Scientist: The target is the Antitoxin Xre/MbcA/ParS-like toxin-binding domain-containing protein, with this sequence: MNGQPINDQAWAAIRTEFTLPTLQQVRRRLSELMEDPEPVMRQLVRVFIDDGTFCPGFQFLPGGQLHPQVIELFGHALELDIPHNYFTLWMVTPSRALAGDRPVDHLKGDPAPLLRALESYRWR

The starting minibinder is: SIADMTYEQAMAKLKKILAEAAKLPKTDQEFATLESHQNKYKNAKTEEEAQTTLFLLVFHHDHLLDQ

Co-folded model of the target and the binder:
């Protein structure tokens, strides 16, 4: 079983704090900032809500580059078979493994605690 | 220098986005998103934080336009 459905309040909170652009909106802005957006587009963290595909805003740096720790964590999440939507939820959910902090609030620090917290994540 | 010009350019872009967004129909949540990011921009401790917040405001403006 791949876990419980993520409620609309969780998506609304992510949109309010980080924005939640569509793939099309992201491609449009990256195309203004770089000659070929497709290498960046291929690495995007995506979430799937109803009929749409969205990109959580916490992954972006100025100039349209992706946050390397977010992309590294996402790569590990995929290796652990964590679904895309639950990875994004994990990023914004307070965790005991992080002393009550959210993963998104640890992106400037040592990545090792984040990797351990991700490995302990029970998304079901 | 380049840093000063980047800051001035960023402030002009922010002002333009906020002025345009003020004219668009918005739910209470969409308005809260604008206020949240405007406050984050004003309270940013580094240029990187300010520029990231501005980039996210561009996406929210796109959301308001594309509804």
């Amino acid at each position: 079983m791949n876990g419980q459905p993520i409620n609309d309040q969780a998506w609304a909170a992510i949109r309010t704090e980080f924005t939640l652009p569509t793939l099309q909106q992201v491609r449009r802005r990256l195309s203004e900032l770089m000659e070929d957006p497709e290498p960046v587009m291929r690495q995007l963290v995506r979430v799937f809500i109803d009929d749409g595909t969205f990109c959580p805003g916490f992954q972006f740096l100025p100039g349209g580059q992706l946050h390397p720790q977010v992309i590294e964590l996402f790569g590990h999440a995929l290796e652990l078979d964590i679904p895309h939507n639950y990875f994004t939820l994990w990023m914004v959910t307070p965790s005991r493994a992080l002393a009550g902090d959210r993963p998104v609030d640890h992106l400037k620090g040592d990545p090792a605690p984040l990797l351990r917290a991700l490995e302990s994540y029970r998304w079901r | 220098s380049i840093a000063d010009m980047t800051y001035e350019q960023a402030m002009a872009k922010l002002k333009k986005i906020l002025a345009e967004a003020a004219k668009l129909p918005k739910t209470d949540q969409e308005f809260a998103t604008l206020e949240s990011h405007q406050n984050k921009y004003k309270n940013a401790k580094t240029e990187e934080e300010a520029q990231t917040t501005l980039f996210l405001l561009v996406f929210h403006h796109d959301h308001l336009l594309d509804q």

Every structure and binding effect we discuss is a computed prediction, not a measurement.

Could you check whether L56Y is predicted to give the target a stronger partner than the starting design?

Colleague: No, a far weaker one. Leu56, in the binder's third helix, rests against target Gly57. With tyrosine there is no reliable model of the complex, so perhaps the larger ring is hard to accommodate in this particular design.

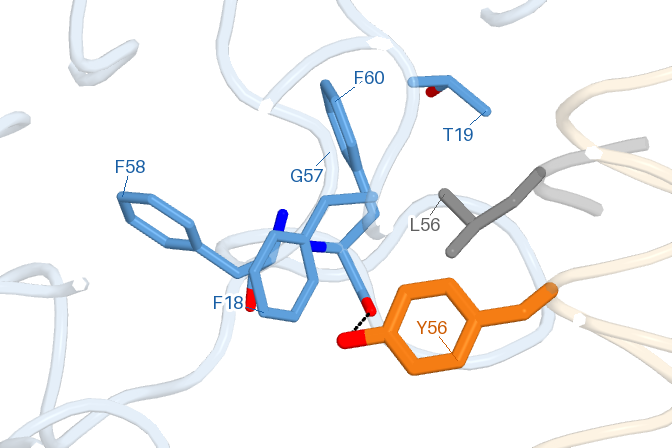
L56Y near target Phe18, Gly57 and Phe60, with the old side chain gray, the new one orange and target residues blue. Dashes in these pictures mark polar contacts in a single prediction; a bond that most other predictions lack is treated as absent in the text.

Scientist: How is predicted binding affected by D62W?

Colleague: Very negatively. Binder Asp62 forms salt bridges with target Arg28 and Arg29 and a backbone hydrogen bond to Gln25. Tryptophan leaves the docking uncertain, plausibly because a bulky neutral ring cannot balance those positive charges.

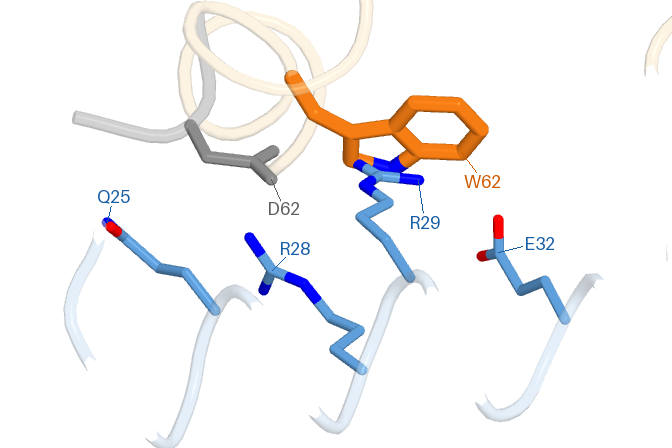
D62W laid onto the parent's pose, beside target Gln25, Arg28 and Arg29.

Scientist: Does F59W do anything to modelled binding at all?

Colleague: Yes, it weakens it greatly. Binder Phe59 nestles among target Pro21, Val26, Arg29 and Phe60. No convincing arrangement emerges with tryptophan, which suggests that this largely nonpolar site is particular about ring size or shape.

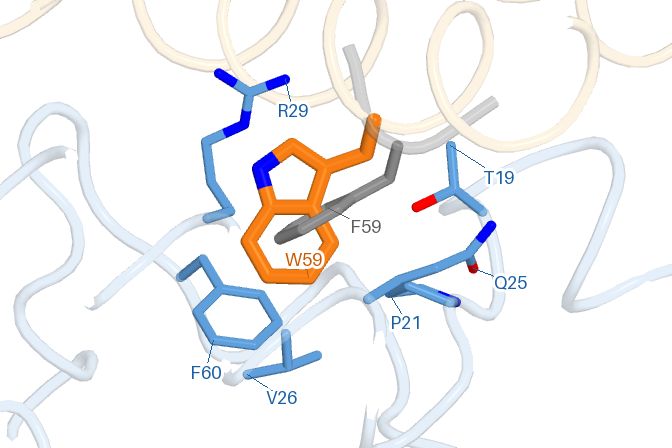
F59W among target Pro21, Val26, Arg29 and Phe60.

Scientist: Can H63Y be regarded as beneficial for engaging the target?

Colleague: No, it is predicted to be highly detrimental. Binder His63 only grazes target Arg15 and Gln25, yet the tyrosine design cannot be placed with confidence. Such sparse contacts don't explain the loss.

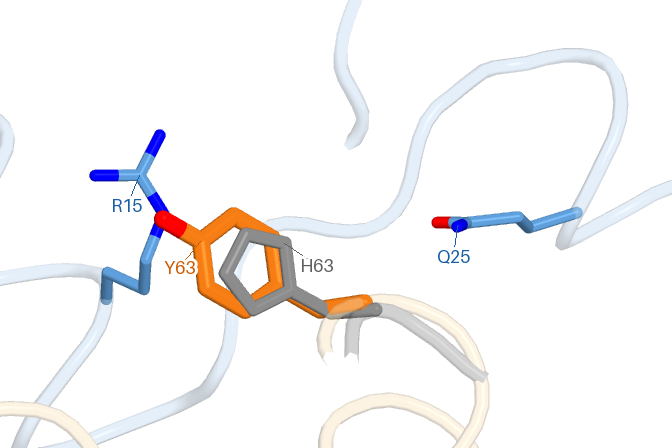
H63Y near target Arg15 and Gln25.

Scientist: Assuming the L56V design were built, would it beat the parent at binding?

Colleague: Probably not; it is predicted to fall short. Leucine's contact with target Gly57 gives way to an uncertain pose. Valine is shorter and less comfortable in a helix, so it may reach the target poorly.

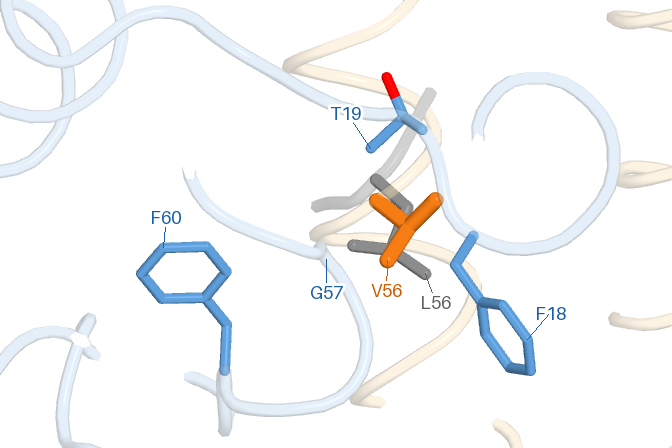
L56V near target Phe18, Gly57 and Phe60.

Scientist: Does the K40V design retain less predicted affinity than the parent?

Colleague: Yes, far less. Lys40, in the binder's second helix, hydrogen-bonds to the backbone of target Glu17. Valine's side chain cannot donate that bond, which may be why no dependable complex emerges.

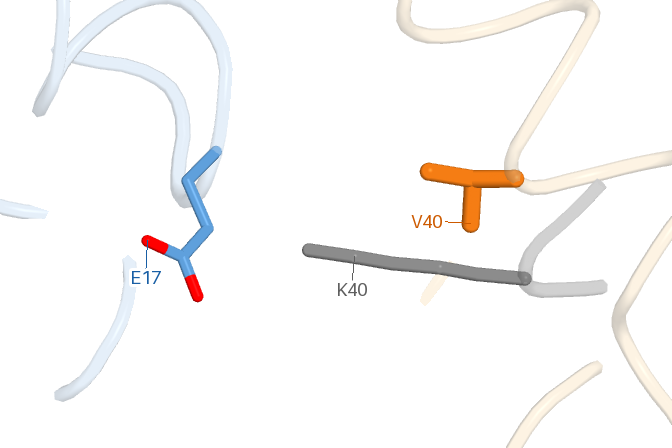
K40V beside target Glu17.

Scientist: Would F55R give the target a stronger partner in the model?

Colleague: No, a much weaker one. Binder Phe55 lies against target Leu33, Phe60 and Gly64. Arginine leaves the pose unresolved, probably because a charged group is costly to bury on this greasy patch.

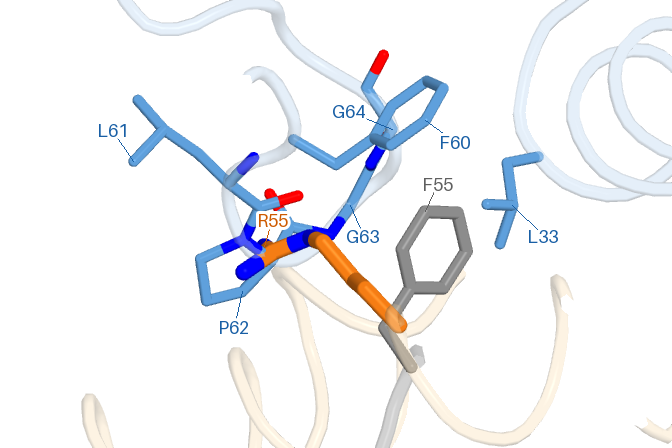
F55R laid onto the parent's pose, near target Leu33, Phe60 and Gly64.

Scientist: How does V58S affect predicted binding?

Colleague: Positively. Binder Val58 simply leans on target Arg29, whereas serine keeps that contact and adds side-chain and backbone hydrogen bonds to it. Binder Thr52 also picks up target Pro62, and binder Phe55 reaches Arg29. A polar side chain seems to suit this charged neighborhood, and this design becomes the parent.

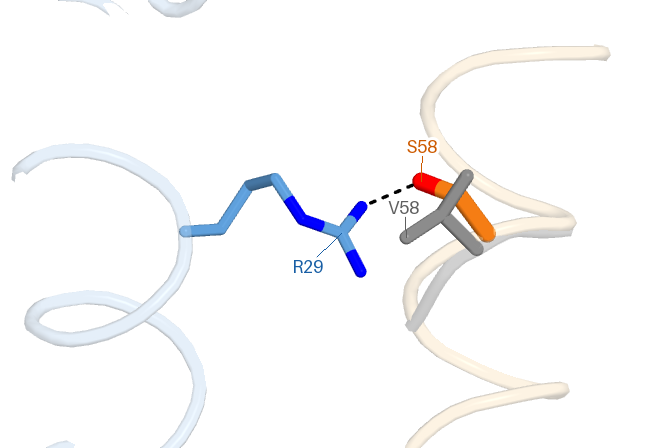
V58S beside target Arg29.

Scientist: Does Q51F do anything to binding?

Colleague: Not really, it is predicted to be about neutral. Glutamine and phenylalanine at this third-helix position both rest on target Pro62, so the ring apparently adds little. The parent keeps Gln51.

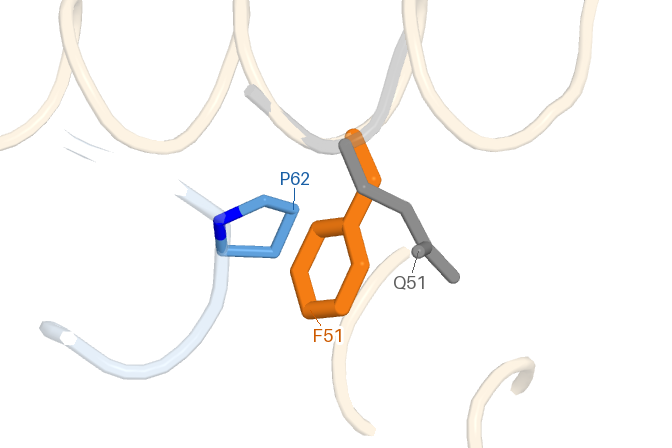
Q51F beside target Pro62.

Scientist: Can F59E be considered beneficial?

Colleague: No, it is strongly detrimental to predicted binding. The ring's packing against target Pro21, Val26, Arg29 and Phe60 is replaced by no trustworthy pose, even though glutamate could in principle pair with arginine. Taken with the tryptophan result, this suggests the site wants a nonpolar group of phenylalanine's size.

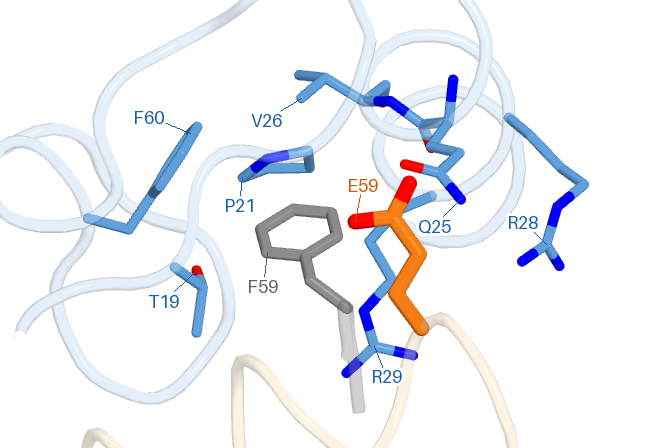
F59E among target Pro21, Val26, Arg29 and Phe60.

Scientist: If L56Y were built on the current parent, would it come out ahead?

Colleague: Most likely, yes, according to the prediction. Here binder Leu56 touches target Phe18, Gly57 and Phe60, while tyrosine touches Phe18, Thr19 and Gly57, and the pose shifts. Binder Glu48 gains a salt bridge to target Lys108, binder Phe55 meets target Pro62, and binder His60 hydrogen-bonds to target Thr19. Binder His37 loses its hold on target Glu17 and Phe18.

The same substitution fares badly in the starting design, which differs only at position 58, so tyrosine's value evidently depends on that neighbor. The new parent carries Tyr56 and Ser58.

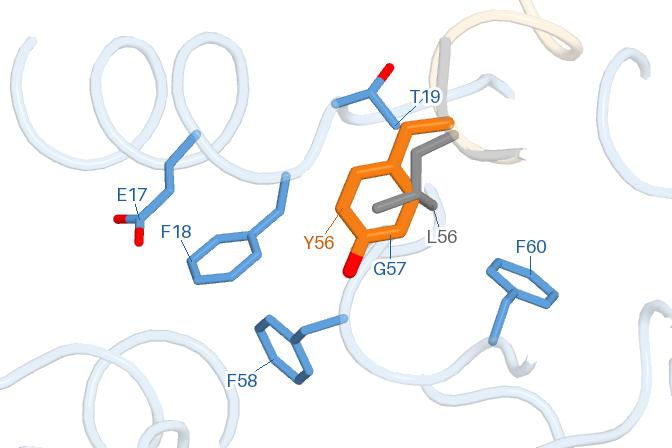
L56Y near target Phe18, Thr19, Gly57 and Phe60.

Scientist: Does K40L leave less predicted affinity than the parent has?

Colleague: Yes, it retains less. Leucine touches target Glu17 but lacks lysine's hydrogen bond to its backbone. Nearby, binder Gln29 loses contact with target Ala12, and binder Gln29 and Ser36 lose hydrogen bonds to target Thr16. As with valine, the missing donor may loosen the second helix's grip.

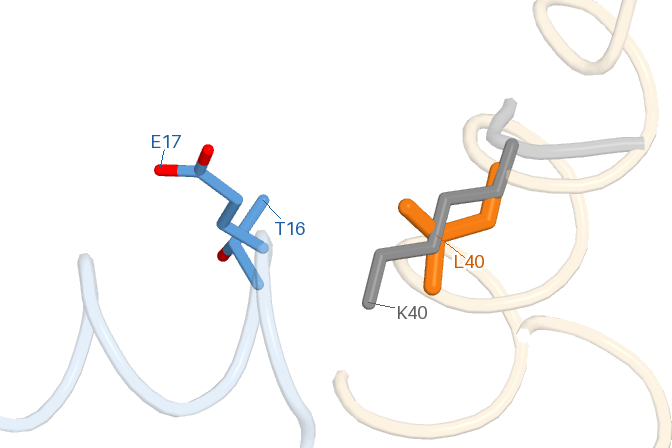
K40L near target Thr16 and Glu17, with the old binder laid onto the new pose.

Scientist: Could you check whether I2M makes a stronger partner?

Colleague: It is predicted to make a far weaker one. Ile2, in the binder's opening loop, brushes target Arg29 and Pro62; methionine brushes Arg29 and Gly63. Binder His60 loses a hydrogen bond to target Gln25, while binder Asp62 escapes the like charge of target Glu32. These small changes don't account for so large a drop.

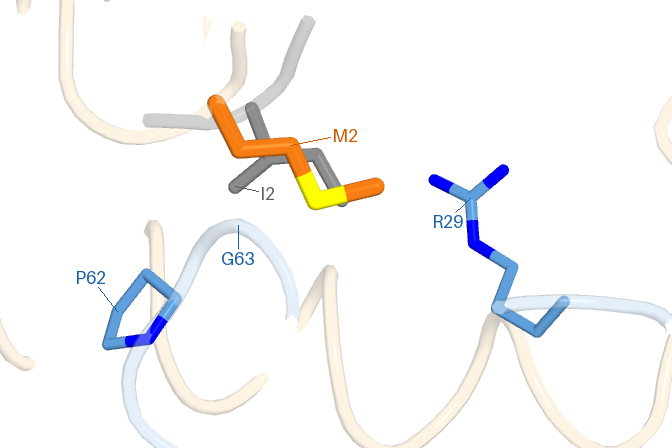
I2M near target Arg29, Pro62 and Gly63.

Scientist: How is modelled binding affected by S58G?

Colleague: Negatively. Serine's side-chain hydrogen bond and packing with target Arg29 go, leaving a backbone hydrogen bond, and binder His60 slips off target Pro21. Having a side chain here seems to matter, and glycine may also destabilize the helix.

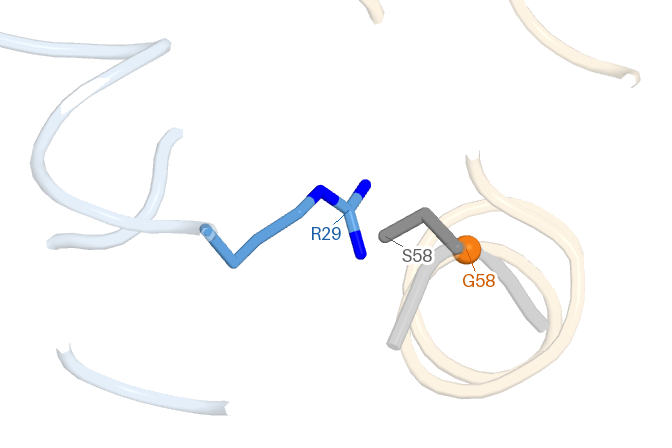
S58G beside target Arg29.

Scientist: Does E48A have any effect?

Colleague: Yes, it weakens predicted binding. Glu48, early in the binder's third helix, forms a salt bridge with target Lys108, whereas alanine makes no lasting contact. That charge pair appears to be useful.

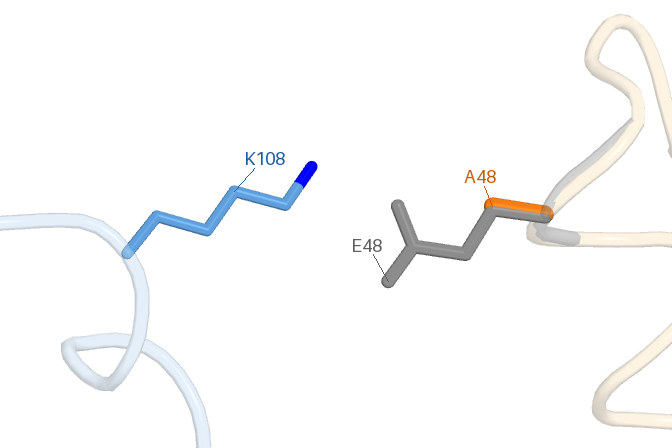
E48A near target Lys108.

Scientist: Can Y56K be regarded as beneficial?

Colleague: No, it is predicted to be severely detrimental. Tyrosine covers target Phe18, Thr19 and Gly57, while lysine yields no credible docking. A flexible, charged chain is probably a poor match for this mostly nonpolar surface.

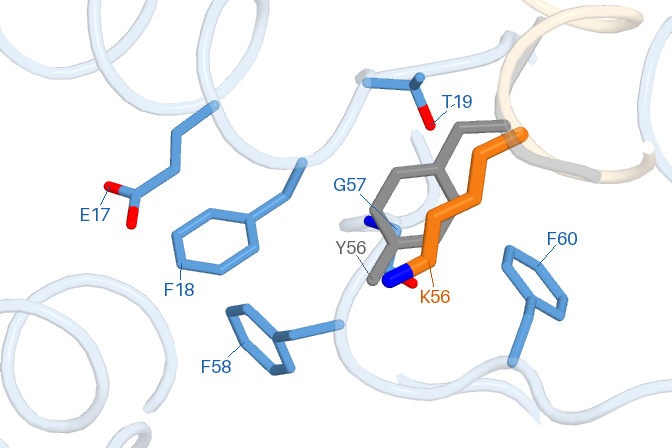
Y56K near target Phe18, Thr19 and Gly57.

Scientist: Assuming the S58R design were built, would it beat the parent?

Colleague: Most likely, yes, and by a large predicted margin. Arginine gives up serine's hydrogen bond to target Arg29 but still packs against it, despite their like charges. Binder Asp66 gains a salt bridge with target Arg28. Binder Tyr56 trades target Thr19 for Phe58, and binder His60 loses target Thr19 and Pro21.

Arginine's length and helical preference may help, and the gains elsewhere may outweigh the repulsion, but the contacts don't fully explain the improvement. This substitution is kept.

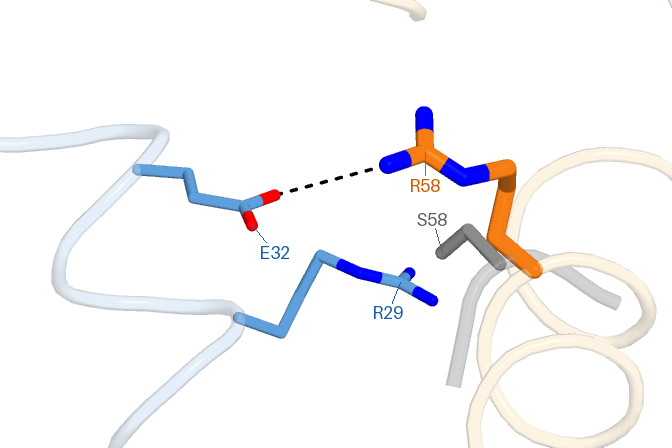
S58R near target Arg29 and Glu32.

Scientist: Which design is best overall?

Colleague: That one, with L56Y and V58R relative to the start. It is predicted to bind far better than the starting design, with a confidently modelled interface. Its sequence is: SIADMTYEQAMAKLKKILAEAAKLPKTDQEFATLESHQNKYKNAKTEEEAQTTLFYLRFHHDHLLDQ

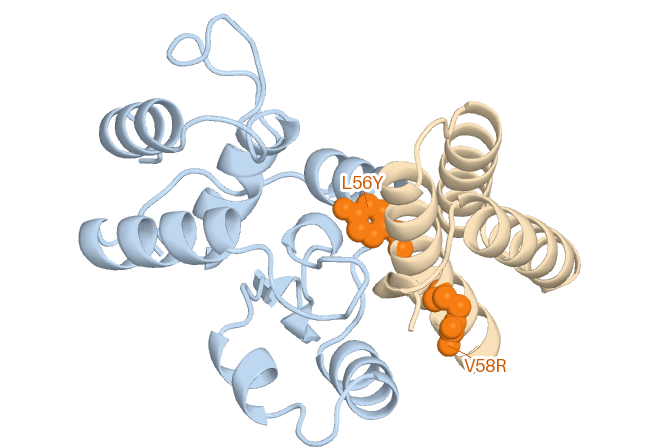
The final complex, with the target pale blue, the binder pale orange and side chains that differ from the start as orange spheres.

Scientist: So what does this target want from a binder?

Colleague: The predictions favor an aromatic core on the binder's third helix: Phe55 against target Leu33, Phe60, Pro62 and Gly64, and Phe59 against target Pro21, Val26, Arg29 and Phe60. Tyr56 extends that core to target Phe18, Gly57 and Phe58, though it is disfavored alongside binder Val58. Position 58 does best with a polar side chain that packs on target Arg29, arginine above serine.

Around the core, they favor acidic binder residues facing the target's positive charges: Glu48 with Lys108, Asp62 with Arg29 and Asp66 with Arg28. On the second helix, position 40 wants a hydrogen-bond donor such as lysine for the backbone of target Glu17. Binder Gln29, Thr33 and Ser36 hold the target's Ala12 to Thr16 stretch, though they are untested by substitution, and binder position 51 accepts glutamine or phenylalanine.

The predictions argue against charges in the binder's aromatic core, tryptophan at 59 or 62, valine at 56, glycine at 58, and removing the charged groups at 40 or 48. They also favor keeping binder Ile2 and His63, since even a residue with little target contact can be costly to replace.